# Mutations in an antibody Fv against a Halothiobacillus NYN domain-containing protein

Target, an NYN domain-containing protein from Halothiobacillus: MIVQAVWVDLAALFDFQPDDKLVLFPDALDAFEQWRALELKVVGITADVRRYGSRLSSVFDETFVVIDRPLPQWRQMETWLDLAQEMAVSPEQIVFITSTPMLMSFARRAGLRTVGVLRDPHTMAVLDGYWVDSLTDIDWQDPRFFE

Starting Fv, with each chain numbered sequentially: VH: EVQLVQSGAEVKKPGASVKVSCKASGYTFTSRYIYWVRQAPGQGLEWIGEITPLYGRTNFNEKFKSRATLTVDTSTSTAYLELSSLRSEDTAVYYCARSGGSGYWGQGTLVTVSS VL: DIQMTQSPSSLSASVGDRVTITCKASQNVGLWLAWFQQKPGKAPKGLIRSASYLESGVPSRFSGSGSGTDFTLTISSLQPEDFATYYCQQLSNRPYTFGQGTKVEIK

Computed backbone of the complex, before any changes:
Amino acid sequence: MIVQAVWVDLAALFDFQPDDKLVLFPDALDAFEQWRALELKVVGITADVRRYGSRLSSVFDETFVVIDRPLPQWRQMETWLDLAQEMAVSPEQIVFITSTPMLMSFARRAGLRTVGVLRDPHTMAVLDGYWVDSLTDIDWQDPRFFE
Amino acid sequence: EVQLVQSGAEVKKPGASVKVSCKASGYTFTSRYIYWVRQAPGQGLEWIGEITPLYGRTNFNEKFKSRATLTVDTSTSTAYLELSSLRSEDTAVYYCARSGGSGYWGQGTLVTVSS
Amino acid sequence: DIQMTQSPSSLSASVGDRVTITCKASQNVGLWLAWFQQKPGKAPKGLIRSASYLESGVPSRFSGSGSGTDFTLTISSLQPEDFATYYCQQLSNRPYTFGQGTKVEIK
Repeated sequence: MIVQAVWVDLAALFDFQPDDKLVLFPDALDAFEQWRALELKVVGITADVRRYGSRLSSVFDETFVVIDRPLPQWRQMETWLDLAQEMAVSPEQIVFITSTPMLMSFARRAGLRTVGVLRDPHTMAVLDGYWVDSLTDIDWQDPRFFE
Repeated sequence: EVQLVQSGAEVKKPGASVKVSCKASGYTFTSRYIYWVRQAPGQGLEWIGEITPLYGRTNFNEKFKSRATLTVDTSTSTAYLELSSLRSEDTAVYYCARSGGSGYWGQGTLVTVSS
Repeated sequence: DIQMTQSPSSLSASVGDRVTITCKASQNVGLWLAWFQQKPGKAPKGLIRSASYLESGVPSRFSGSGSGTDFTLTISSLQPEDFATYYCQQLSNRPYTFGQGTKVEIK
């Protein structure tokens, strides 16, 4: 497998409940363990780390790196490329996982591999690219990850 | 409050084995992996290995792989490190630690290996 | 194995001083770098993860910077309770190796 890293949108891991309660999606911890078992470097990305408070460090371990950049920066290709270089990976060695089609397109434009996870029942039925119902449904034997 | 409480100090002869326990409380035991670190007297920290309690998956520093065993008992929320074929250079304080966060280390277990 | 080398091995400083400890990795570890504090007879305590992110409850006088191979822990205004040994640890590749430690003594 050429893939060396998973970059995951924190919004794909955490469910913002109507009562201001922030909880993990049921598949998040199992997915993280699978990624560790595959020896993948795991990075959480967000436009605002303050939304998650101390929950990140209390839920995920020290091998989970978090990157916080303002949303306008994620629109810029150089943001993704500079981070990849800083982490000693090339864009094609990264799978970016998000529930947001817009972020998926930004990452894809920068050359990252992308997987969408369906989190919002209101997401439009016509979606481009590789989408799964659960993080644990990602097929890491898929030829798209081997080139 | 999260606590990791380790078993008491051990004195062993070369060639023996030791089994150190680490009892966890204050969180869901299977939600986090446990790792083990040792510190020889006056020396730095050395990572031994890790275990994921939910799946039983282990990873070891190759230095210890042939002599170390990591196990868990989920019914008692306890992790174990067993180190066999002990040598004098294995004299150290052995720590268990839980993944995630700054203060989730056991108190340490001194293992002394002497003839 | 990735070797982690800390500088200096020990230092003495006065209360209120700015203290800087460096950590150098033998190969690129990206942002996978943590800092720990250990007081005599105690288990280590995590200070910083991901090179620069303070752990919960850690005073803001502690900060971390760097990526790749060169990392720095800074204490902006040394306090008497900061008298301890500090370790870096890389979390990029197993085994997750530590630096040899830096002992900070108060003058």

All structures and binding outcomes here are computed predictions, untested by experiment.

## 1. Heavy Tyr33Trp and Tyr35Arg

In CDR-H1, Tyr33 rests against target Arg36 and Asp61, while Tyr35 grazes target Glu62. Predicted target engagement is greatly reduced relative to the parent sequence, here the starting Fv. Trp33 hydrogen-bonds to target Glu33, and Arg35 forms salt bridges with target Asp61 and Glu62. These favorable-looking contacts do not explain the decline.

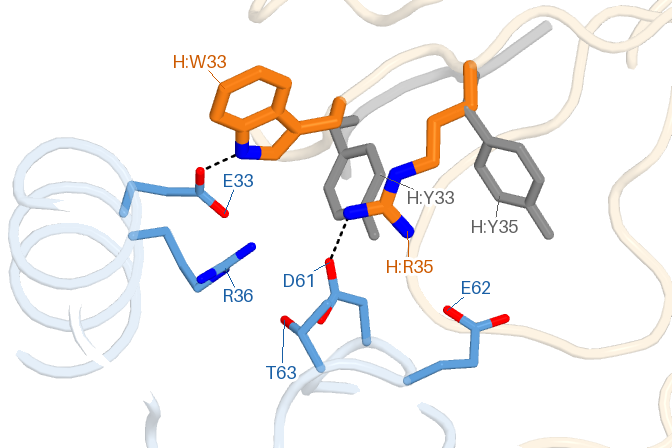
Heavy Tyr33Trp and Tyr35Arg near target Glu33, Arg36, Asp61 and Glu62, with old side chains gray, new ones orange and target residues blue. Here and below, any dashes link polar atoms that lie close in one sampled model; the discussion ignores those that don't recur across predictions.

## 2. Heavy Tyr55Ser and light Leu31Phe

Heavy Tyr55 (CDR-H2) lies against target Glu33, and light Leu31 (CDR-L1) against target Val65 and Glu86. The variant is a better predicted binder than the parent sequence and replaces it. Ser55 makes no lasting contact, whereas Phe31 keeps leucine's partners and adds target Ile67, Leu83 and Met87. The larger ring plausibly fills this hydrophobic patch better, although neither mutation is tested alone.

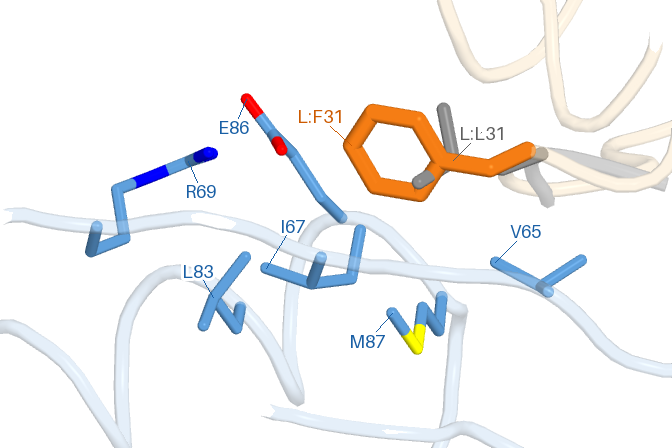
Light Leu31Phe beside target Val65, Ile67, Leu83, Glu86 and Met87.

## 3. Heavy Ser102Tyr

Ser102 in CDR-H3 has no stable contact with the target. The mutation is predicted to roughly preserve affinity, and the parent sequence is retained. Tyr102 only brushes target Glu62, so the ring probably adds little, and gains and losses elsewhere may cancel.

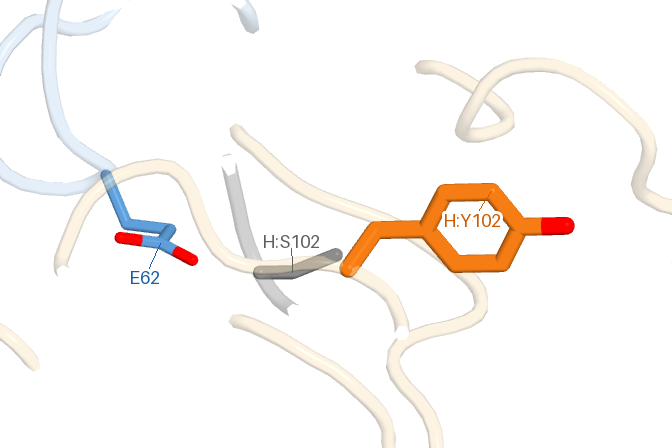
Heavy Ser102Tyr near target Glu62.

## 4. Light Arg49Asn

Framework Arg49 hydrogen-bonds to the backbone of target Phe60 and Asp61 and touches target Ser57 and Glu62. Modelled engagement falls far below that of the parent sequence. Asn49 holds none of these contacts, probably because it is too short to reach the loop's carbonyl oxygens and lacks a charge to complement its acidic residues.

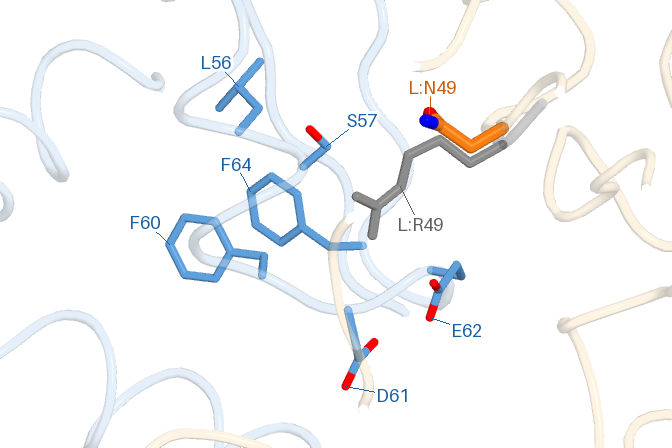
Light Arg49Asn beside target Ser57, Phe60, Asp61, Glu62 and Phe64.

## 5. Heavy Tyr33Lys and light Ser92Ile

Heavy Tyr33 contacts target Arg36 and Asp61, and light Ser92 (CDR-L3) skims target Lys41. The variant is expected to bind much worse than the parent sequence. No reliable bound arrangement emerges, so new contacts cannot be assigned. Replacing a ring with a positive charge near target Arg36 may be unfavorable, but Ile92 could also be responsible.

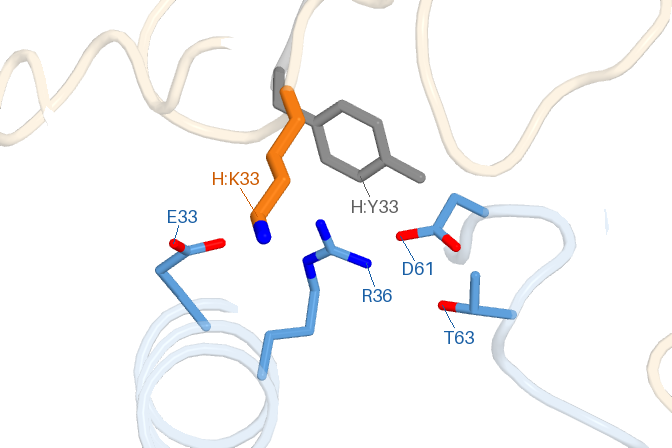
Heavy Tyr33Lys, overlaid on the parent's pose, near target Glu33, Arg36, Asp61 and Thr63.

## 6. Light Trp32Phe and Arg94Tyr

Trp32 (CDR-L1) nestles among target Lys41, Val43, Thr63, Val65 and Met87 and hydrogen-bonds to the Thr63 backbone. Arg94 (CDR-L3) sits near the like-charged target Arg36. The pair is predicted to reduce affinity sharply relative to the parent sequence. Phe32 loses the Val43 contact and, lacking the indole NH, the hydrogen bond. Tyr94 scarcely meets target Arg36, and heavy Arg57 loses its salt bridge to target Glu33. Any relief of repulsion appears insufficient to offset these losses.

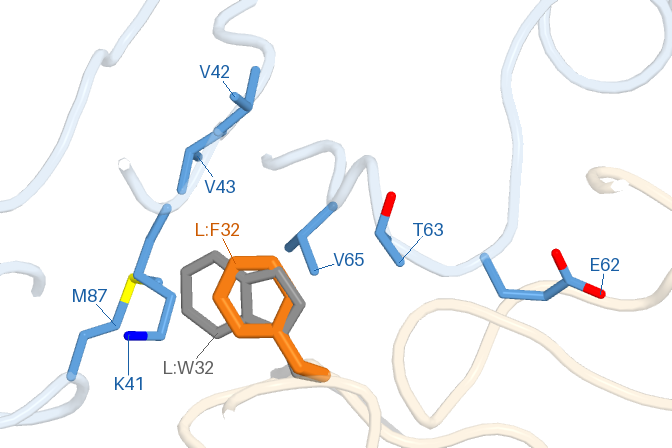
Light Trp32Phe among target Lys41, Val43, Thr63, Val65 and Met87.

## 7. Heavy Arg32Gly and Ser55Arg

Arg32 (CDR-H1) hydrogen-bonds to the backbone of target Ser58 and Val59 and leans on Val59, while Ser55 has no regular partner. Predicted engagement improves over the parent sequence, and both mutations are carried forward. Gly32 gives up its contacts, but heavy Arg98 now bonds to the target Ser58 backbone. Arg55 forms a salt bridge with target Asp30 and lies along Glu33. Charge pairing with this acidic helix is a plausible benefit, though the two contributions cannot be separated.

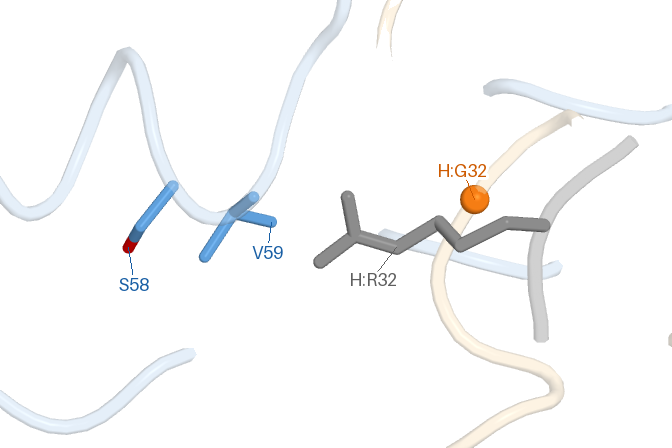
Heavy Arg32Gly near target Ser58 and Val59.

## 8. Light Phe31His and Tyr53Arg

Phe31 covers the patch around target Ile67 and Leu83. Tyr53 (CDR-L2) touches target Val49, Val66 and Asp68 and hydrogen-bonds to the Asp68 backbone. This variant is a far worse modelled binder than the parent sequence. His31 hydrogen-bonds to target Glu86 but loses Ile67 and Leu83, while Arg53 contacts only target Val66, with a bond to its backbone. The new polar contacts apparently cannot replace the lost aromatic packing.

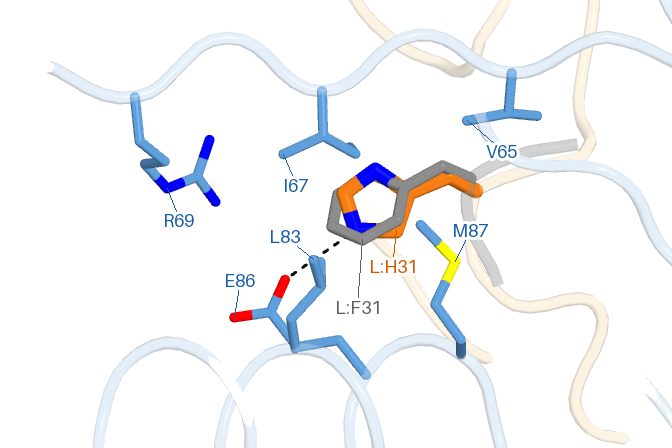
Light Phe31His beside target Val65, Ile67, Leu83, Glu86 and Met87.

## 9. Light Arg49Ile

Arg49 now hydrogen-bonds to target Ser57 and the backbone of Phe60, Asp61 and Phe64, and touches Glu62. Compared with the parent sequence, the mutation is predicted to weaken affinity greatly. Ile49 retains only the Glu62 contact. Together with the asparagine variant, this suggests that the site needs arginine's reach and multiple hydrogen-bond donors.

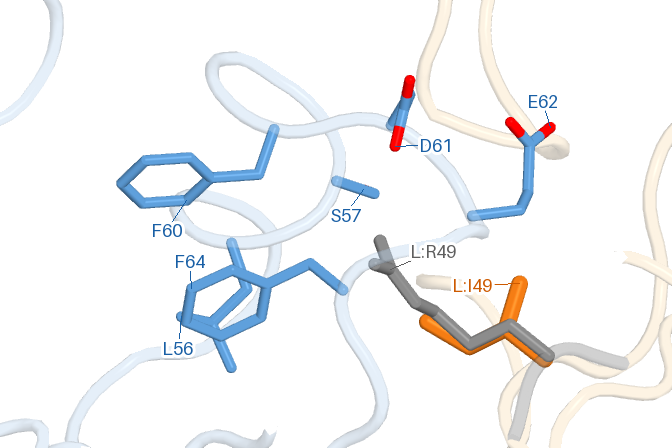
Light Arg49Ile beside target Ser57, Phe60, Asp61, Glu62 and Phe64.

## 10. Heavy Ser99Asn

Ser99 in CDR-H3 rests against target Asp61. Computed engagement is improved relative to the parent sequence, and Asn99 is kept. It hydrogen-bonds to the backbone of target Ser57 and Ser58 and contacts Phe60 as well as Asp61. The longer amide side chain probably reaches main-chain groups that serine cannot.

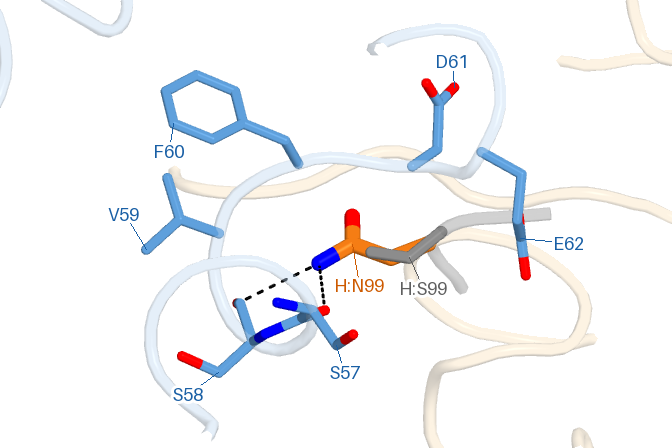
Heavy Ser99Asn beside target Ser57, Ser58, Phe60 and Asp61.

## 11. Heavy Asn99Ser and light Trp32Phe

Heavy Asn99 bonds to the target backbone at Ser57 and Ser58, and light Trp32 does so at Thr63. The variant is predicted to bind much more weakly than the parent sequence. Ser99 trades its backbone bonds for one to target Glu62. Phe32 keeps all of tryptophan's packing partners, including target Val43, and adds Val42, but again lacks the Thr63 bond. That bond may therefore matter, although the reversal at heavy 99 probably contributes to the decline.

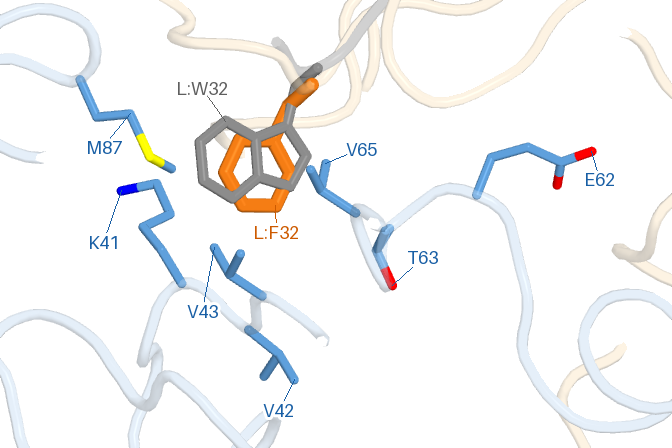
Light Trp32Phe among target Lys41, Val42, Val43, Thr63, Val65 and Met87.

## 12. Heavy Tyr35Phe and Glu50Tyr

Tyr35 now hydrogen-bonds to target Asp61. Glu50 (CDR-H2) forms a salt bridge with target Arg36, while lying near the like-charged Asp61. The pair is expected to lower affinity steeply relative to the parent sequence. Neither new residue maintains a target contact, and heavy Tyr33, Arg55 and Arg57 lose interactions with target Glu33. Removing both the hydroxyl and the carboxylate likely disrupts a connected polar network.

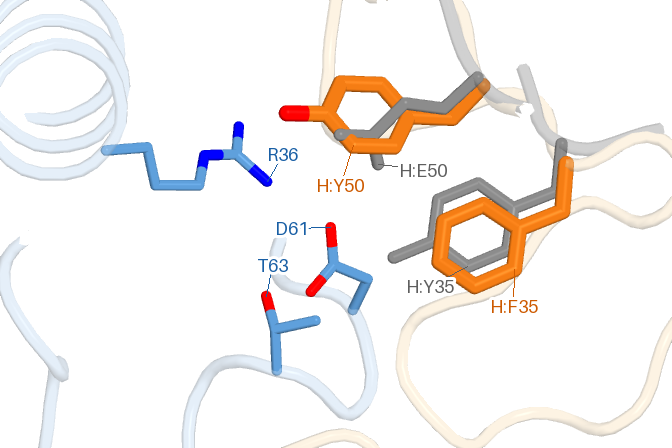
Heavy Tyr35Phe and Glu50Tyr near target Arg36, Asp61 and Thr63.

## 13. Light Arg94Gly

Arg94 now forms a salt bridge with target Glu39 while remaining close to target Arg36. Predicted engagement drops far below that of the parent sequence. The variant has no dependable docked structure, so the cause is uncertain. Glycine cannot make the salt bridge and may also loosen CDR-L3.

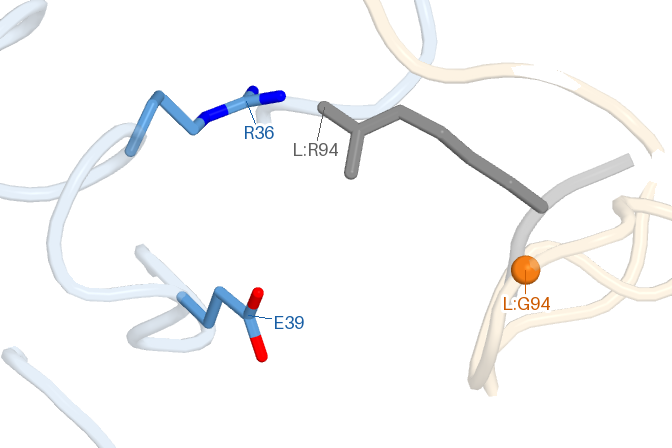
Light Arg94Gly near target Arg36 and Glu39.

## 14. Heavy Leu54His and light Tyr53Glu

Heavy Leu54 (CDR-H2) grazes target Asp30. Light Tyr53 spans target Val49, Val66, Ile67 and Asp68 and bonds to the Asp68 backbone. The variant is a much poorer predicted binder than the parent sequence. His54 gains a hydrogen bond to target Asp30, but Glu53 keeps only a slight contact with target Val66. As with Arg53, losing the ring is a likely cost, perhaps worsened here by a negative charge near target Asp68.

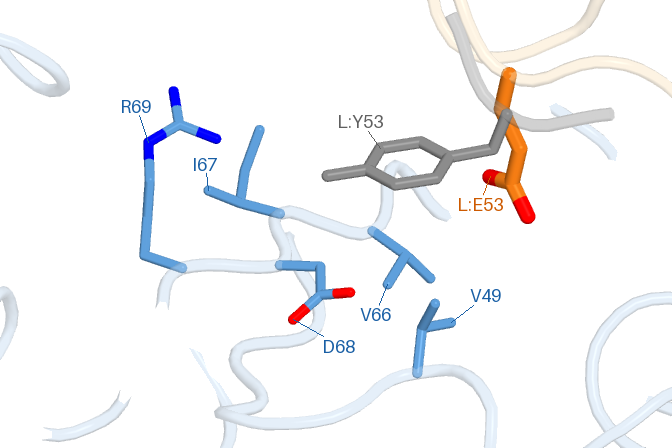
Light Tyr53Glu beside target Val49, Val66, Ile67 and Asp68.

## What the predictions favor

The best design overall is variant 10, which carries heavy Arg32Gly, Tyr55Arg and Ser99Asn with light Leu31Phe. It has a confidently modelled interface and is predicted to bind far better than the starting Fv.

Final sequence: VH: EVQLVQSGAEVKKPGASVKVSCKASGYTFTSGYIYWVRQAPGQGLEWIGEITPLRGRTNFNEKFKSRATLTVDTSTSTAYLELSSLRSEDTAVYYCARNGGSGYWGQGTLVTVSS VL: DIQMTQSPSSLSASVGDRVTITCKASQNVGFWLAWFQQKPGKAPKGLIRSASYLESGVPSRFSGSGSGTDFTLTISSLQPEDFATYYCQQLSNRPYTFGQGTKVEIK

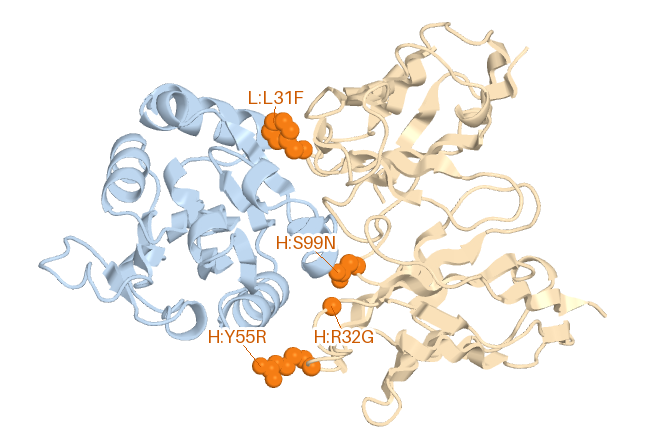
The final complex, with the target pale blue, the Fv pale orange and side chains that differ from the start shown as orange spheres.

The predictions favor aromatic residues over the target's hydrophobic surface: phenylalanine at light 31 for target Ile67, Leu83 and Met87, tryptophan at light 32 for target Val43, Val65 and the Thr63 backbone, and tyrosine at light 53 for target Val49 and Val66 to Asp68. This support comes from paired mutations.

Single mutations give firmer support to three positions. Light 49 needs arginine and heavy 99 favors asparagine, both bonding to the target backbone between Ser57 and Phe64. Light 94 favors arginine, which pairs with target Glu39. The best design also matches target Asp30 and Glu33 with heavy Arg55 and Arg57, target Arg36 with heavy Glu50 and Tyr33, and target Asp61 with heavy Tyr35.

The predictions argue against shortening light Arg49 or Arg94, exchanging interface aromatics for charged residues, and removing groups that hydrogen-bond to the target. An added salt bridge or a larger side chain does not by itself ensure better predicted binding.